# Reviewing a minibinder against glucokinase

The target was a glucokinase from an unclassified Candidatus Hydrogenedentes bacterium, possibly one domain of the full protein.

Target sequence: MRGIDGTAAELGHLTVQRDGRLCGCGARGCLEAYASVTGMIRTAEEGWDNAETRLKQMCKGDPKALRGKLIYDAAVEGDAYALHVFHETAVWLGLGAASMINALNPERIIFCGGMSNAGDLLFDTVRKTVMANAFEVPAKRCQILPAGLGNDSGVIGCAGCALDRYLRKDG

The site centered on a target strand, R108 to C112, flanked by helices and loops. The 84-residue binder paired its first strand with this one and laid its second helix alongside.

Starting binder: SHPSASILIPPEHRELLFSDPNARSVIIINLDGDEESTEEMKEVIRREAEELGIDPELVKEMLEMVEEERGRPFIIMIIPYPPN

A model of the two together, with the target as the first chain:
Amino acid sequence: MRGIDGTAAELGHLTVQRDGRLCGCGARGCLEAYASVTGMIRTAEEGWDNAETRLKQMCKGDPKALRGKLIYDAAVEGDAYALHVFHETAVWLGLGAASMINALNPERIIFCGGMSNAGDLLFDTVRKTVMANAFEVPAKRCQILPAGLGNDSGVIGCAGCALDRYLRKDG
Amino acid sequence: SHPSASILIPPEHRELLFSDPNARSVIIINLDGDEESTEEMKEVIRREAEELGIDPELVKEMLEMVEEERGRPFIIMIIPYPPN
Repeated sequence: MRGIDGTAAELGHLTVQRDGRLCGCGARGCLEAYASVTGMIRTAEEGWDNAETRLKQMCKGDPKALRGKLIYDAAVEGDAYALHVFHETAVWLGLGAASMINALNPERIIFCGGMSNAGDLLFDTVRKTVMANAFEVPAKRCQILPAGLGNDSGVIGCAGCALDRYLRKDG
Repeated sequence: SHPSASILIPPEHRELLFSDPNARSVIIINLDGDEESTEEMKEVIRREAEELGIDPELVKEMLEMVEEERGRPFIIMIIPYPPN
């Protein structure tokens, strides 16, 4: 009946930027205010006036029509502004992940939600940022994975990782 | 549950977390907070908690935390303690 004892901790309000964006929690500079879909939309809005981007046409000139999906779609199609916005968000996420790795030494970090479906567009930047900003040994140890690992869309990309883990009998 | 940086690892568990180079903790991040991502996060929590052998009552508490934060981005860390 009884499993292993443990605990859970909420980390979404780690401060990643002093004097940063006002978060819905009332503090400033929370990871959530930068590295979420809402944070990405805010980044896109902040540069809107000076941007040359298909997002303006897609939103019919109104930045309040911005949605995460529109930014994803434009970035995948090569829109430079949307790529910039997505990259900035991935860097914030990587900084937050690096802080969590340095403070907590997790075995793995798993990302849920639609942003994780961007694959290497997101995770290459996240991993580079982690390696540049976290202690080397914890950073190399920590697996950074999408939640869909082992799903139909991720099977080819993740099959090697699963096989290595199985053959190593890591425990 | 309470928002913000007020989430603290209790003092009695901090040393276990930081002194064990083989610690098996897992961080699960939901960046979207929508209905589909919330259900995905719950499934990931169940999967990771089962792999770690976590007490079912604690898993129930984690799922309740996720449900209480439905509609918002959420980050949870699972920290297994060694058995006594």

All structures and binding outcomes here came from computation, not experiment. Every mutation was made in the binder, on the best design so far.

## I27T/G53A

With I27T/G53A, predicted affinity held steady. In the binder's first strand, I27 had packed against target L11, M100, P106 and I109. The smaller, polar threonine retained only I109, but preserved the backbone hydrogen bonds to target R108 and I110. In a binder loop, A53 kept glycine's backbone bond to target I4. The surviving backbone pairing may explain the tolerance. Neither mutation was kept.

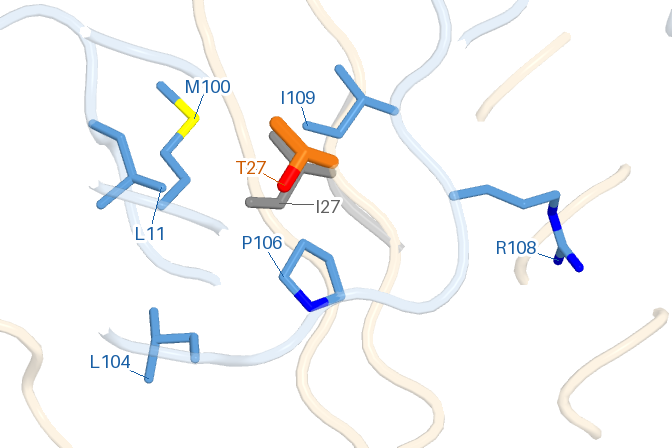
I27T near target L11, M100, P106 and I109, with the old side chain gray, the new one orange and target residues blue. The close-ups each come from a single predicted structure, whose polar contacts are dashed; the description keeps to bonds found in a majority of the models.

## F74H

The F74H variant was expected to bind on par with the best design so far. The binder's loop phenylalanine had rested against target E10, whereas histidine found no lasting partner. The pose shifted, and contacts gained along the binder's first strand may have offset those lost. F74 stayed.

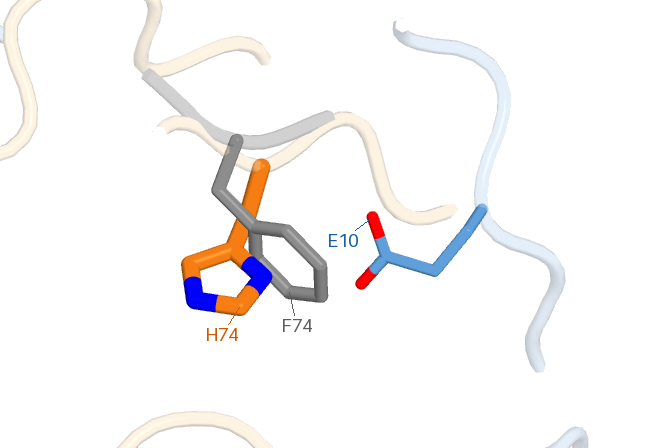
F74H beside target E10.

## F18H/E51R

F18H/E51R made the modelled binder stick more tightly. In the binder's first helix, F18 had packed against target A103 and L104, contacts that histidine gave up. In the second helix, E51 had formed a salt bridge with target R108. Arginine bridged to target E107 instead and packed against R108, despite their like charges.

Binder E48 already paired with target R108, so engaging E107 may have matched the local charges better. Neither mutation was tested alone, however, and both were carried forward.

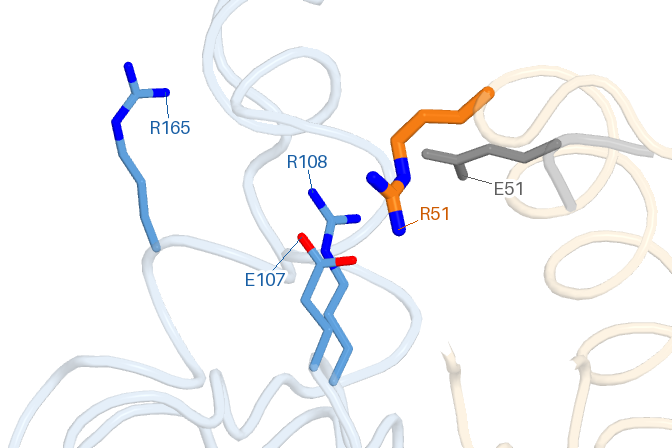
E51R with target E107, R108 and R165.

## R14M/R24K

When the binder carried R14M/R24K, its computed affinity stayed about the same. In its first helix, R14 had lacked a steady contact, while methionine reached the hydrophobic target L104. In its first strand, K24 only grazed target E107, as arginine had, and also brushed R141. The added packing brought no evident net benefit, and the pair was dropped.

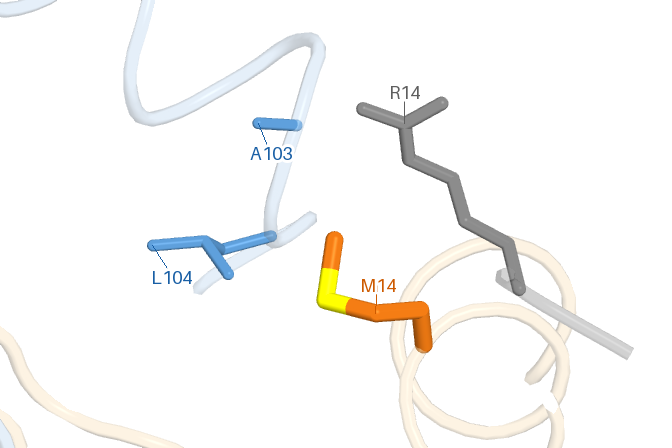
R14M near target A103 and L104, with the old binder overlaid on the new pose.

## E40P

The E40P variant was predicted to bind more weakly than the best design so far. From the binder's second helix, E40 had packed against target C112 and A147 and hydrogen-bonded to the G113 backbone. Proline kept none of this. It cannot supply glutamate's polar reach and can also distort a helix, so either effect could have contributed. E40 was retained.

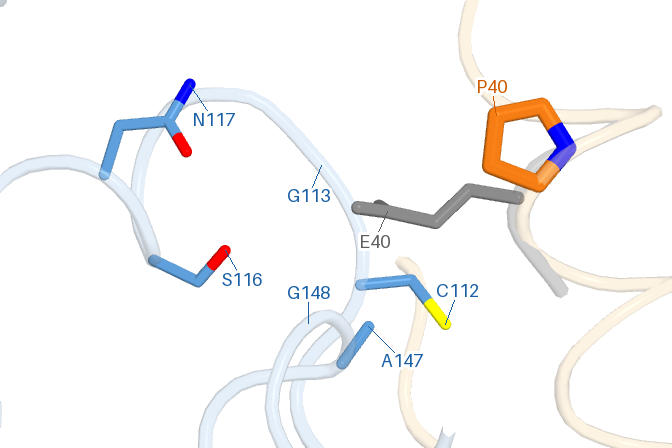
E40P near target C112, G113 and A147.

## R47N/E48I

R47N/E48I left the binder gripping far less tightly in the model. Both positions lay in its second helix. R47 had hydrogen-bonded to the backbone of target A147 and G150 and packed against G150 and N151, but the shorter asparagine made no stable contact. I48 preserved glutamate's packing on target I110 while losing the salt bridge to R108.

The bridge from binder R51 to target E107 also disappeared. Losing several polar links together probably drove the decline, though each mutation's share was unresolved. Both were discarded.

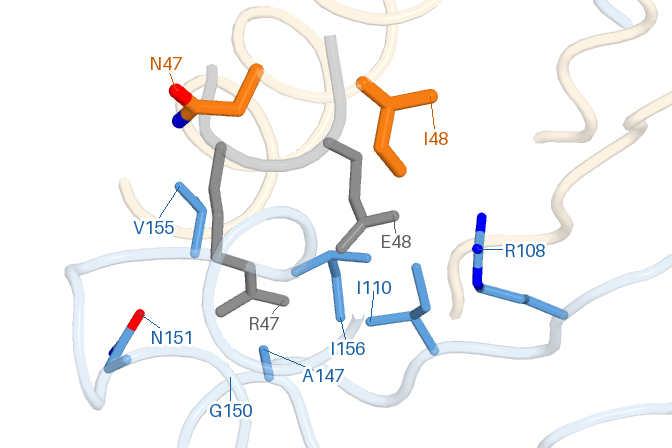
R47N/E48I with target R108, I110, A147, G150 and N151.

## D32P/R47V

With D32P/R47V in place, predicted affinity fell. In the loop after the binder's first strand, D32 had packed against target V37 and hydrogen-bonded to the G114 backbone. Proline only leaned on target G113. V47 lost all of arginine's contacts, and the pose shifted.

Both designs replacing R47 thus lost predicted affinity, suggesting that a long hydrogen-bond donor suited this spot, although each included a second mutation. This pair was also dropped.

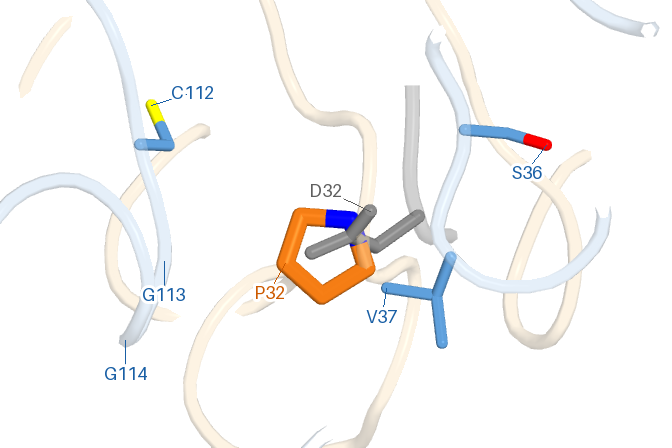
D32P near target V37, G113 and G114.

## E48Y

The E48Y variant was expected to bind far more weakly than the best design so far. Tyrosine packed against target R108 and I110 but could not reproduce glutamate's salt bridge. Nearby, binder V44 and R47 lost their packing and hydrogen bond, respectively, to target A147.

Isoleucine and tyrosine had both kept the I110 contact while removing the charge, which suggested that packing could not substitute for an acid facing target R108. The ring's bulk may have added to the cost. E48 stayed.

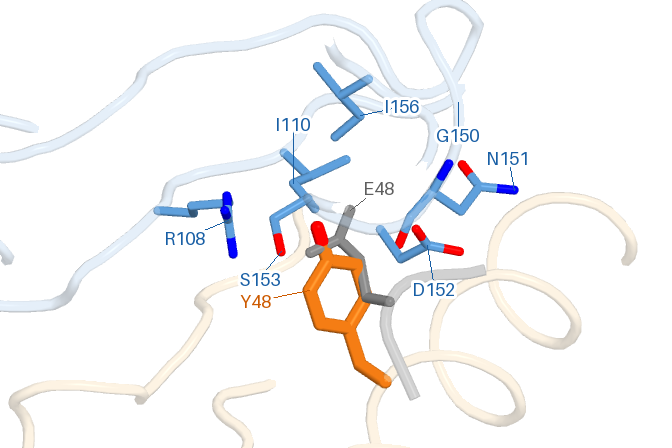
E48Y with target R108, I110 and neighboring residues.

## I28V

I28V left the modelled binder holding on much as before. Both side chains at this first-strand position only skimmed target I110 and C112, so removing a methyl group presumably cost little, although the pose moved. The mutation was not kept.

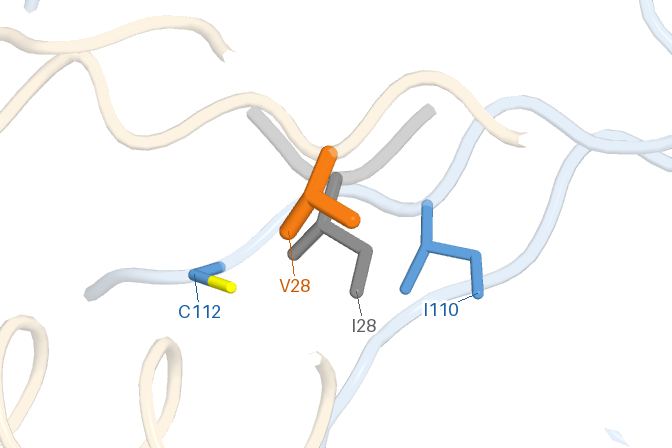
I28V beside target I110 and C112.

## M77T

When the binder carried M77T, its predicted affinity was essentially unchanged. In its second strand, methionine had packed against target L104, while threonine made only glancing contact with I4 and L104. That packing appeared dispensable, but with no gain, M77 remained.

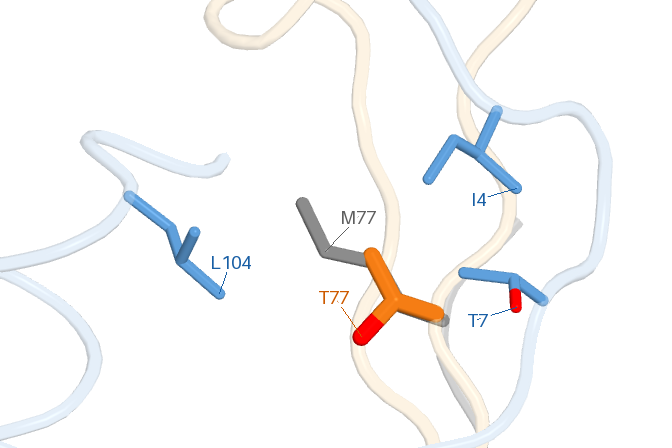
M77T near target I4, T7 and L104.

## P56E

The P56E variant was computed to match the best design so far in binding. Neither residue at this position in the binder's third helix made steady target contact. Binder R47 lost its packing on target G150 and N151, as it had with R14M/R24K, again without evident penalty. P56 was retained.

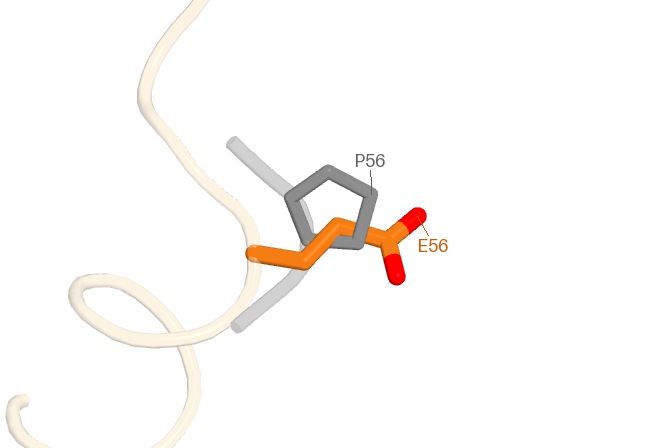
P56E, with no target residue close enough to draw.

## I75P

I75P was predicted to tighten the binder's hold. The loop isoleucine had packed against target L11, yet proline made no steady contact, so its own contacts did not explain the gain. The pose shifted: binder I7 settled against target L11 and G12, and binder R24 hydrogen-bonded to the target N105 backbone, while a few other contacts lapsed. Proline's rigidity may have favored this arrangement. The mutation was carried forward.

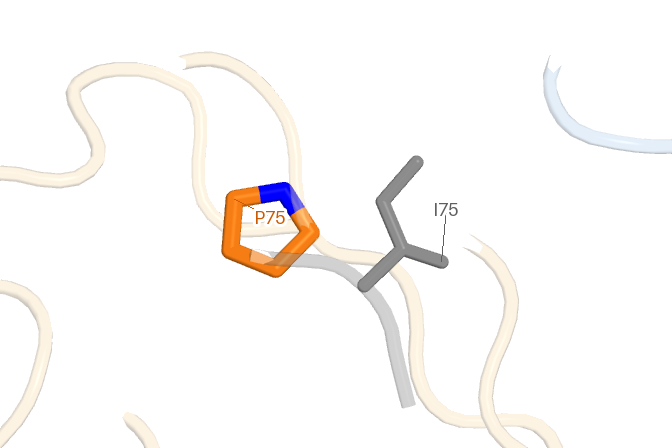
I75P, with the old binder overlaid on the new pose and no target residue near enough to draw.

## S25Q/N30S

With S25Q/N30S, both in the binder's first strand, computed affinity held level. Q25 kept serine's backbone bond to target E107 and added packing on L104 and P106. The shorter S30 largely withdrew from target C112, and binder D32 lost its bond to target G114. Gains and losses may have cancelled, and neither mutation was kept.

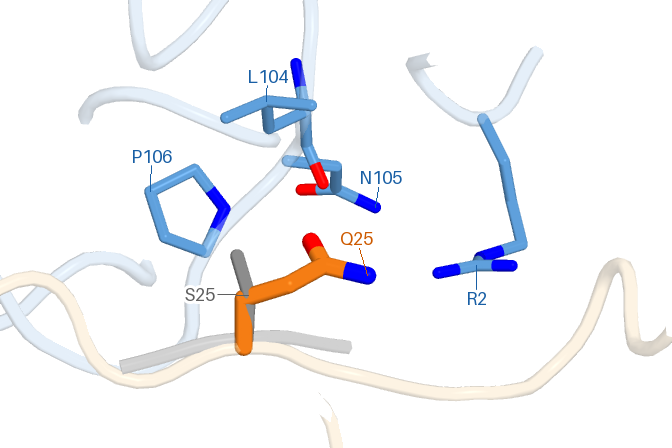
S25Q near target L104, N105 and P106.

## S6Y

The S6Y variant was expected to bind about as well as the best design so far. Serine, in a loop near the binder's N-terminus, had no steady partner, and tyrosine merely brushed target E32. The ring apparently found too little surface to contribute, so S6 stayed.

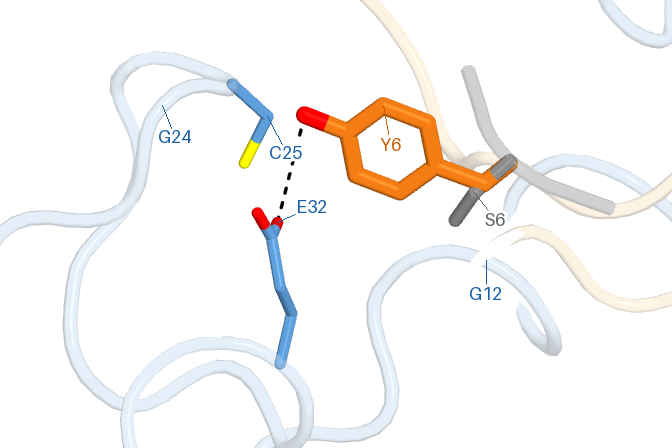
S6Y near target G12, G24, C25 and E32.

## R24K

R24K, now made alone, left the binder's modelled grip much the same. Arginine had hydrogen-bonded to the backbone of target N105 and P106 and packed against E107, while lysine held no steady contact. Arginine had also sat near the like-charged target R141, so relieved repulsion may have offset the loss. R24 was retained.

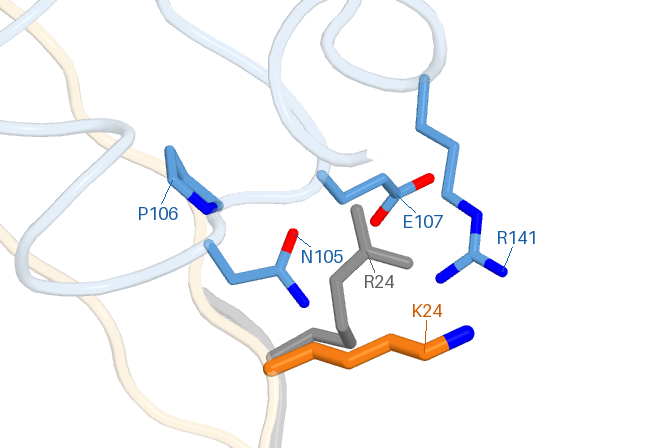
R24K with target N105, P106, E107 and R141.

## The overall best design

The best design carried F18H/E51R/I75P. It was predicted to bind far better than the starting binder, with a confidently modelled interface.

Final binder: SHPSASILIPPEHRELLHSDPNARSVIIINLDGDEESTEEMKEVIRREAERLGIDPELVKEMLEMVEEERGRPFPIMIIPYPPN

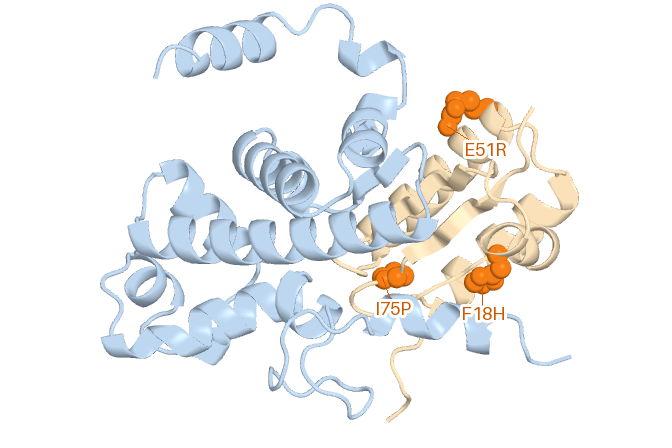
The final complex, with the target pale blue, the binder pale orange and mutated side chains as orange spheres.

## What the predictions favored

The favored interface paired the backbone of binder S25, I27 and I29 with target E107 to C112. Hydrophobic binder residues I27, I29, L31 and V44 covered target M100, I109, I110, F111 and M115, although position 27 tolerated threonine in a double mutant.

The clearest side-chain preferences lay in the binder's second helix: an acid at 48 facing target R108, and glutamate at 40 reaching the target G113 backbone. Paired mutations more tentatively supported arginine at 47 for the target A147 backbone, arginine at 51 for target E107, and aspartate at 32 for target G114. Proline was favored at binder loop position 75.

The predictions argued against proline at binder position 40, uncharged replacements at 48 and, less certainly, short side chains at 47. Added peripheral contact at binder positions 6, 14 and 25 brought no clear predicted gain.